Side-chain replacements in an antibody against a DUF2442 protein

The target is a bacterial DUF2442 domain-containing protein.

Target sequence: MIDVEVTDDELIVGLADGRVISAPLLWFPRLSYGTVAERNNFVIQRTSIHWPDLDEDIGVETLLLGRGLGERPESFQRWLEQRNKIYA

Starting antibody Fv, numbered sequentially along each chain: VH: QVQLVQSGAEVKKPGASVKVSCETSGYTFRFYDISWVRQAPGHGLEWMGWIMVLFGVTNYAQKLQGRVTMTTDTSTSTAYMELRSLRSDDTAVYYCARDKNQSKYLAYWGQGTLVTVSS VL: DIQMTQSPSSVSASVGDRVTITCRASQGIDDELAWFQHKPGKAPKLLIYAADKLASGVPSRFSGSGSGTDFTLTISSLQPEDFATYYCQQYNVLLWTFGQGTRLEIK

The two are predicted to dock like this:
């Protein structure tokens, strides 16, 4: 992975071999409900992308396999509750 | 075209509950979220909370925690808001609005439901 | 919660006037701000999203500007149908919040 862009609707990833992969942002609720600044604050790792402000990790394999909406509702609910405390 | 049609006006006594429905059409229900907003007479708009339709996850305004429940029925493309332990200051017009889970702005609204709480 | 403070609380103006309403957020919200028009007996109407983008079907006399904490709604030439209450709303971080409103009255 050499390039990452988060739009209002998509996660877009450029690979070193020239391929471009996109996925619907709704597959990643933490990105969907993160701020623009939080979504743009990412670290590209060997096989994944990490968003430290959202505590989100998305692997290249997840994107290549088309695995969407992997986070469980209970996990997302807990994340939202913790987040509400930070912004309270 | 996108349409949100709410249930009719209601008159309630203090301590009762009310459940307002919001029937949607003209779009794929599970792809968007639903916000609920109210306005008491002489007051501004107040965001009450929201439900993520796809997950059933909710987030409510702090002052309403414990008194409000938001649900959906995907088979009828309908959202519901129940407010319990009603008080006179819950008298308001209640709106549902389509919340876009990616863009997060409220472009489409229901017509409003007047709930009157009087003793 | 992010507090949204509007100014002024009310404004009196004549048809044809230029009207400016401001909204201040208690913390940075980037450009994630919307403006609504609300008339008695009707649902709120989205005017502006992303601070400066005109919603579909909204007349071009409406415009928005700002980012961070300070935002402005401008009506360049007031029309009779613009008599309403105007609200800003942040959608940066849940829980969403509205400003207290600005009532626009015709002189």

All structures and binding effects here are model predictions, and experiments might show something different.

The first variant combined heavy F55Y + light N92R. Heavy Phe55, in CDR-H2, lay against target Pro29, Leu69, Pro73 and Phe76, while light Asn92, in CDR-L3, touched target Thr35. Predicted affinity fell, and the starting antibody remained the baseline. The variant could not be placed reliably on the target, so no contacts explain the loss or divide it between the added hydroxyl and the long, charged arginine.

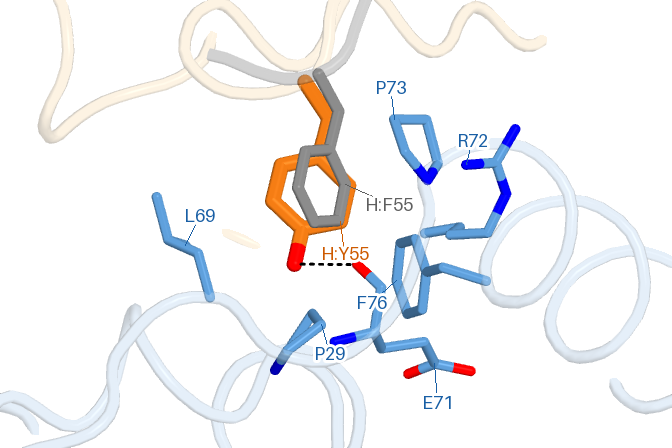
Heavy F55Y near target Pro29, Leu69, Pro73 and Phe76, with the old side chain gray, the new one orange and target residues blue. Only one of the repeated predictions is pictured each time, with dashes for its possible hydrogen bonds; the description keeps to bonds found in a majority of the models.

Heavy F55Y was then made alone, at the same hydrophobic patch. Predicted binding was essentially unchanged, and the replacement was not kept. Tyr55 preserved the ring's contacts and hydrogen-bonded to the backbone of target Glu71, while heavy Met52 reached target Pro29. The new bond may only have repaid the cost of taking a hydroxyl out of water. Since tyrosine was tolerated, the earlier loss probably involved light N92R.

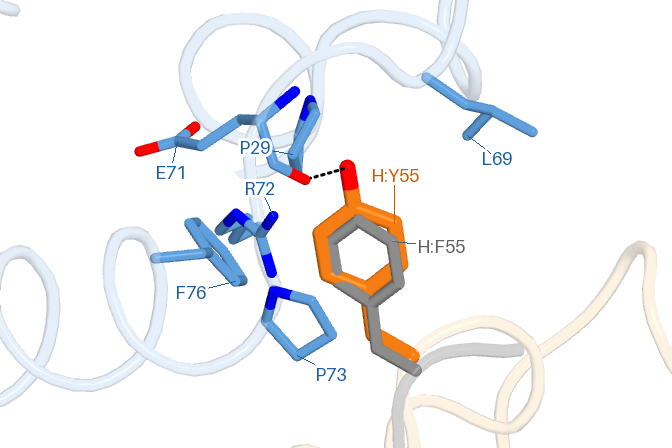
Heavy F55Y with target Pro29, Leu69, Glu71, Pro73 and Phe76.

Next came heavy D33V + light V93I. Heavy Asp33, in CDR-H1, hydrogen-bonded to target Tyr33, and light Val93, in CDR-L3, rested against target Tyr87. The pair reduced predicted binding and was discarded. No dependable complex emerged. Valine cannot make the aspartate's hydrogen bond, which is a plausible cause, but the larger isoleucine may also have contributed.

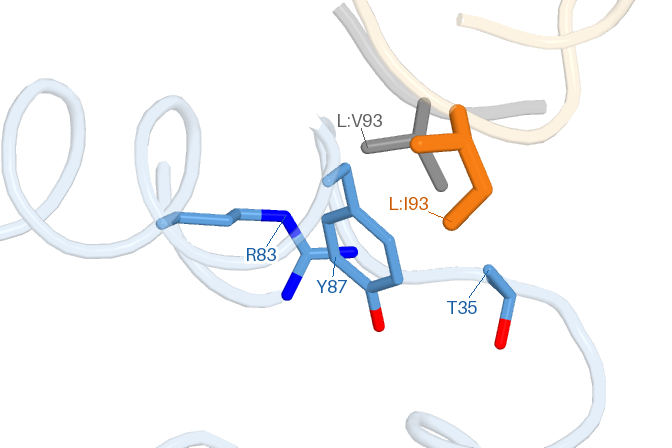
Light V93I beside target Thr35, Arg83 and Tyr87.

In heavy F31N + F55Y, the tyrosine at the hydrophobic patch was paired with a replacement of CDR-H1 Phe31, which had no persistent contact with the target. Predicted affinity rose, and both replacements entered the baseline. Asn31 grazed target Leu26, Tyr55 retained the ring's hydrophobic partners, and heavy Val57 lost contact with target Gln77. Because F55Y alone had been neutral, the gain probably came from F31N or from the combination. Exchanging an idle hydrophobic ring for a small polar group may have helped, though the contacts explain little.

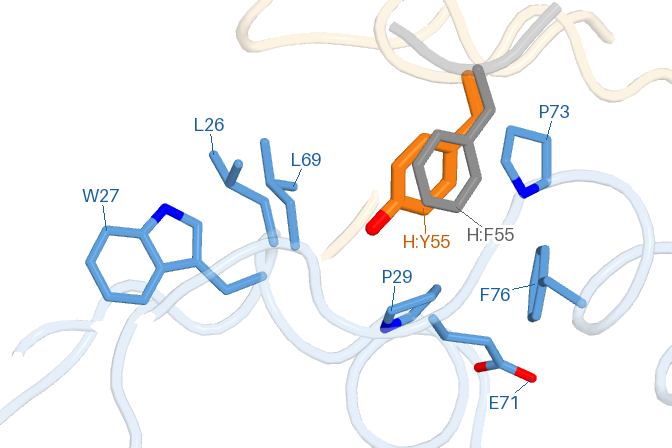
Heavy F55Y amid target Leu26, Pro29, Leu69, Pro73 and Phe76.

Heavy N101D put a negative charge on a CDR-H3 residue that touched target Leu26 in this baseline. Predicted affinity held about level, so Asn101 stayed. Asp101 had no lasting target contact, and heavy Val57 regained target Gln77. The contact with Leu26 apparently contributed little.

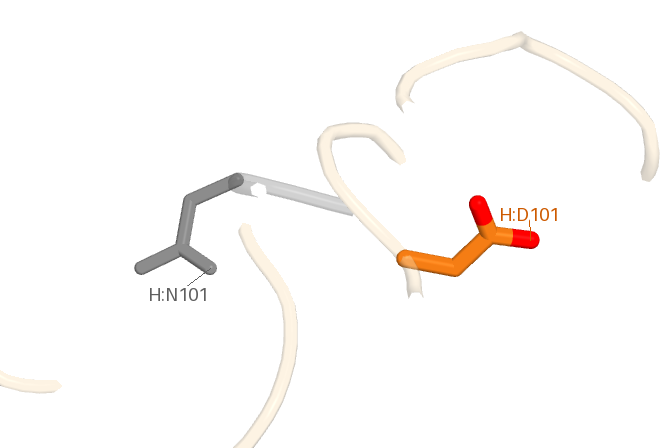
Heavy N101D, with the old binder laid onto the new pose and no target residue close enough to draw.

The following variant carried heavy S103G + light N92Y. Heavy Ser103, in CDR-H3, only brushed target Asp8, and light Asn92 sat against target Thr35. Predicted binding improved, and the baseline took up both replacements. Gly103 and Tyr92 kept the same partners as their predecessors. Glycine may let the loop bend more comfortably, and tyrosine offers Thr35 a broader surface, but neither was tested alone.

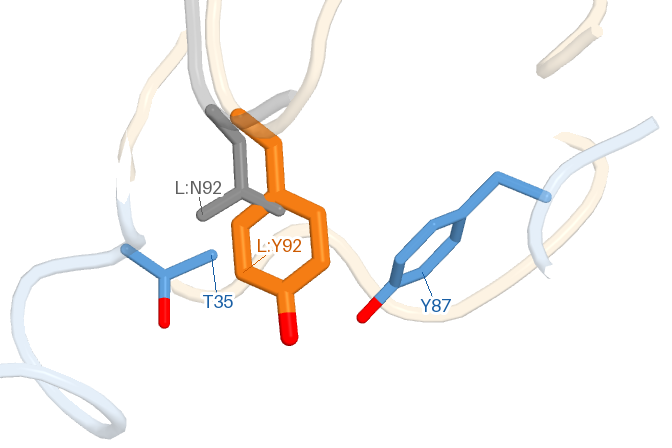
Light N92Y with target Thr35 and Tyr87.

Light V93S exchanged the valine lying against target Tyr87 for a small polar residue. Predicted affinity fell sharply, and the baseline kept Val93. The model found no trustworthy placement for this variant. Lost hydrophobic contact would be an easy explanation, but without a structure the result says little about what the position itself requires.

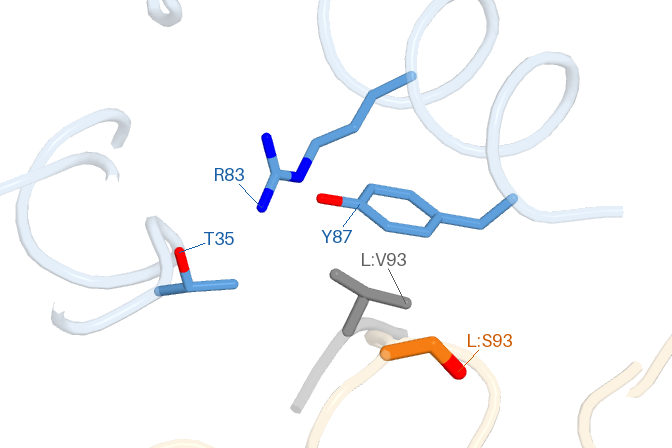
Light V93S near target Thr35, Arg83 and Tyr87.

Heavy M52A + N101D followed. Met52, in CDR-H2, lay among target Pro29, Tyr33 and Phe76, whereas Asn101 made only glancing contact with target Leu26 and Ser32. Predicted binding was greatly reduced, and neither replacement was retained. Ala52 scarcely reached Tyr33, and Asp101 skimmed target Ser32 and Arg39. Heavy Tyr55 shifted from target Pro73 toward Leu26, Ser32 and Tyr33. Heavy Lys104 lost its hydrogen bond to the target Gly34 backbone, and light Trp96 left Tyr33. As N101D had been neutral earlier, the likelier cause was removal of the methionine, whose long, flexible side chain filled the space between the target's rings.

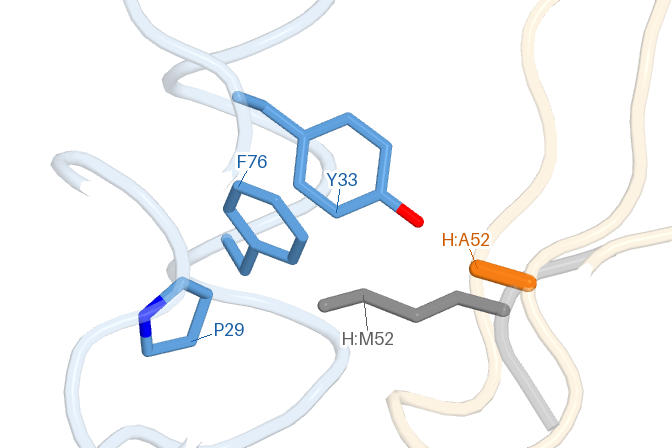
Heavy M52A facing target Pro29, Tyr33 and Phe76.

Heavy D99A removed a charge from CDR-H3 at a position with no regular target contact. Predicted affinity rose, and Ala99 joined the baseline. The alanine made no regular contact either, so the interface does not account for the gain. An indirect effect on the loop's shape or charge is possible.

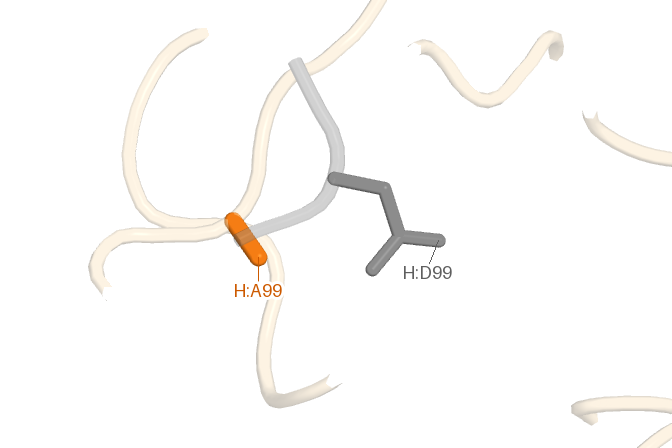
Heavy D99A, with no target residue near enough to be shown.

Heavy G103W placed the largest side chain where the glycine now lightly touched target Tyr33. The result was a steep fall in predicted affinity, and Gly103 was retained. Trp103 lay against target Ser32 and Tyr33, but Tyr33 lost its hydrogen bond with heavy Trp50 and its contact with light Trp96. The bulky ring probably disturbed the arrangement around Tyr33 or restricted the loop. Extra contact at one position can come at the expense of others.

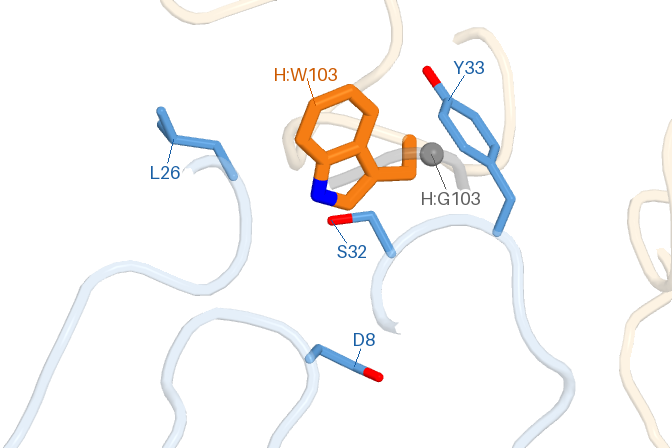
Heavy G103W with target Asp8, Leu26, Ser32 and Tyr33.

Heavy D33N + Y55E altered both Asp33, the hydrogen-bond partner of target Tyr33, and Tyr55, which covered the hydrophobic patch and bonded to the target Glu71 backbone. Predicted binding was much reduced, leaving the baseline as it was. Asn33 still bonded to Tyr33, but Glu55 only skirted Glu71 and Pro73. The heavy Trp50 bond to Tyr33 and the heavy Val57 contact with target Gln77 also disappeared. Glutamate is the stronger suspect, since it put a charge beside a nonpolar surface and another acid, although the replacements were not separated.

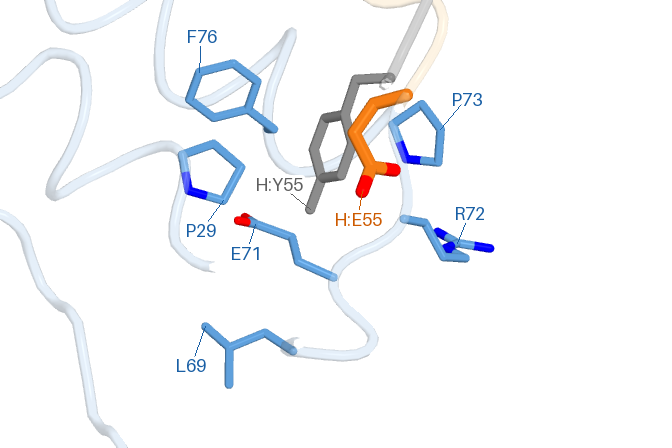
Heavy Y55E at target Pro29, Leu69, Glu71, Pro73 and Phe76.

Another variant carried light E32Y + L94R. Glu32, in CDR-L1, touched target Thr35 and Val36 and hydrogen-bonded to the Val36 backbone. Leu94, in CDR-L3, lay against target Tyr33 and Leu80. Predicted affinity fell a long way, and both replacements were dropped. Tyr32 touched only Val36, without the bond. Arg94 kept Tyr33 and bonded to the target Ser32 backbone, but it left Leu80 and approached the positive target Arg39. Heavy Lys104 traded its bond to target Gly34 for a salt bridge with target Asp8. Charge repulsion, lost hydrophobic contact and lost backbone bonds could each have contributed.

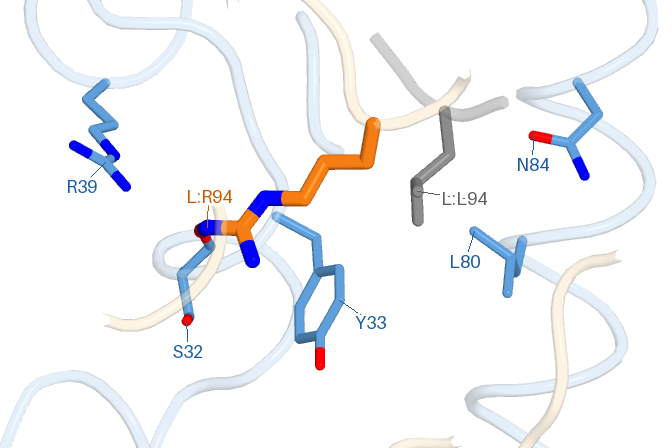
Light L94R among target Ser32, Tyr33, Arg39 and Leu80.

Heavy Y55F + light Y92N restored two starting residues. Heavy Tyr55 covered the hydrophobic patch and bonded to target Glu71, while light Tyr92 touched target Thr35. Predicted binding was reduced, so both tyrosines stayed. Phe55 lacked the hydrogen bond and no longer reached target Phe76, whereas Asn92 still met Thr35. At least one tyrosine therefore seemed useful in this baseline, but the pair could not show which.

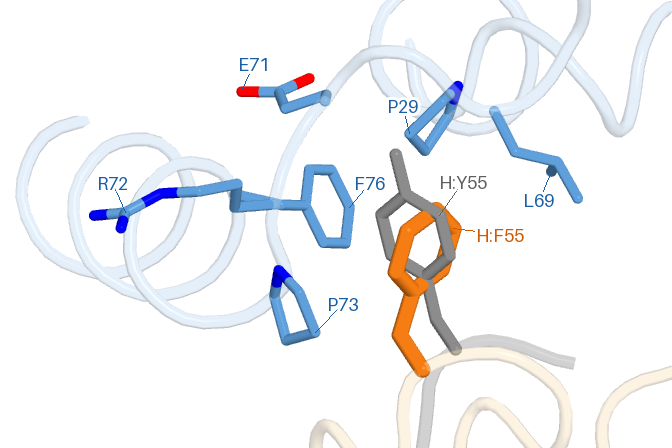
Heavy Y55F with target Pro29, Leu69, Glu71, Pro73 and Phe76.

Light V93S was tried again, on a baseline that now included heavy D99A and still had light Val93 against target Tyr87. Predicted affinity rose, and the serine was adopted. Ser93 kept the Tyr87 contact. In CDR-H3, heavy Asn101 gained a hydrogen bond to the target Asp8 backbone, and heavy Gln102 gained one to target Ser32. Meanwhile, heavy Trp50 and Thr58 lost their bonds to target Tyr33 and Gln77, and light Glu32 lay less closely against target Val36. The gain may reflect this wider readjustment. Only D99A distinguished the two attempts, so the opposite outcomes suggest dependence on the surrounding sequence, or uncertainty in the earlier prediction.

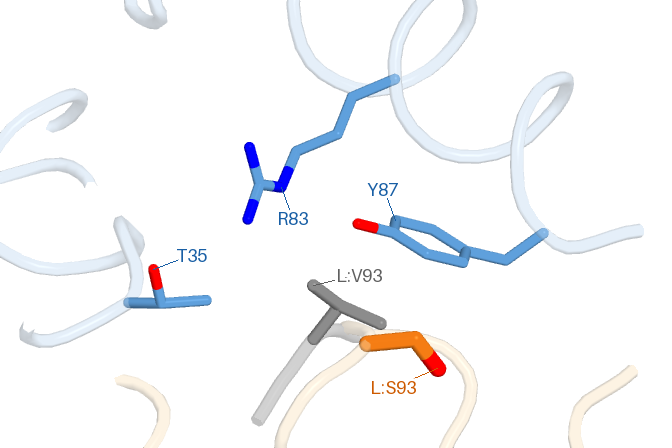
Light V93S alongside target Thr35, Arg83 and Tyr87.

Heavy M52H + L54V changed two CDR-H2 residues, the methionine among target Pro29, Tyr33 and Phe76 and the leucine against target Leu69. Predicted binding was strongly reduced, and the variant was set aside. Val54 still touched Leu69, but His52 left the methionine's partners for target Leu26, bonding to its backbone. Heavy Asn31 moved toward target Pro24 and Trp27, and the recently gained bonds from heavy Asn101 and Gln102 vanished. As with alanine, leaving that hydrophobic space unfilled was the likely problem, though L54V may have shared the cost.

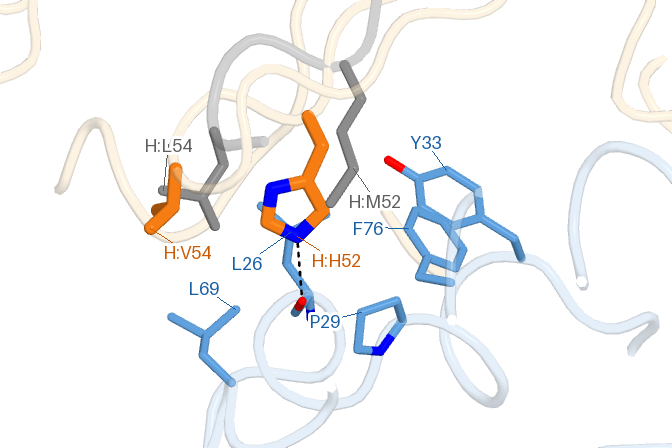
Heavy M52H + L54V with target Leu26, Pro29, Tyr33, Leu69 and Phe76.

The best design overall carried heavy F31N + F55Y + D99A + S103G and light N92Y + V93S. Its predicted binding was greatly improved over the start, and its interface was modelled with confidence.

Final sequence: VH: QVQLVQSGAEVKKPGASVKVSCETSGYTFRNYDISWVRQAPGHGLEWMGWIMVLYGVTNYAQKLQGRVTMTTDTSTSTAYMELRSLRSDDTAVYYCARAKNQGKYLAYWGQGTLVTVSS VL: DIQMTQSPSSVSASVGDRVTITCRASQGIDDELAWFQHKPGKAPKLLIYAADKLASGVPSRFSGSGSGTDFTLTISSLQPEDFATYYCQQYYSLLWTFGQGTRLEIK

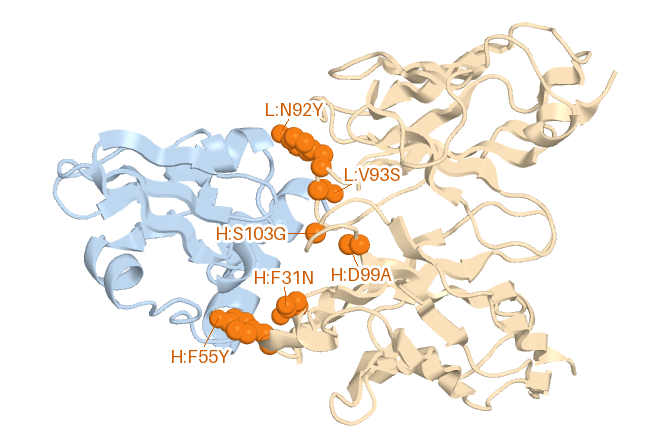
The final complex, with the target pale blue, the antibody pale orange and side chains that differ from the start as orange spheres.

For this target, the predictions favor enclosing Tyr33 with a hydrogen-bond partner at heavy 33 and hydrophobic side chains at heavy Trp50, heavy Met52 and light Leu94. They favor an aromatic ring at heavy 55 over target Pro29, Leu69, Pro73 and Phe76, with heavy Leu54 and Val57 alongside. In CDR-H3, they prefer alanine at 99 and a small residue at 103, while polar Asn101, Gln102 and Lys104 supply hydrogen bonds. On the light chain, Glu32 bonds to the target Val36 backbone, and Tyr92 and Ser93 meet target Tyr87, although the serine's benefit appeared in only one background.

The predictions argue against bulk at heavy 103 and, less directly because they came in pairs, against a short or polar residue at heavy 52, an acid at heavy 55, and arginine at light 92 or 94. New hydrogen bonds did not rescue predicted affinity when the hydrophobic contacts around target Tyr33 were given up.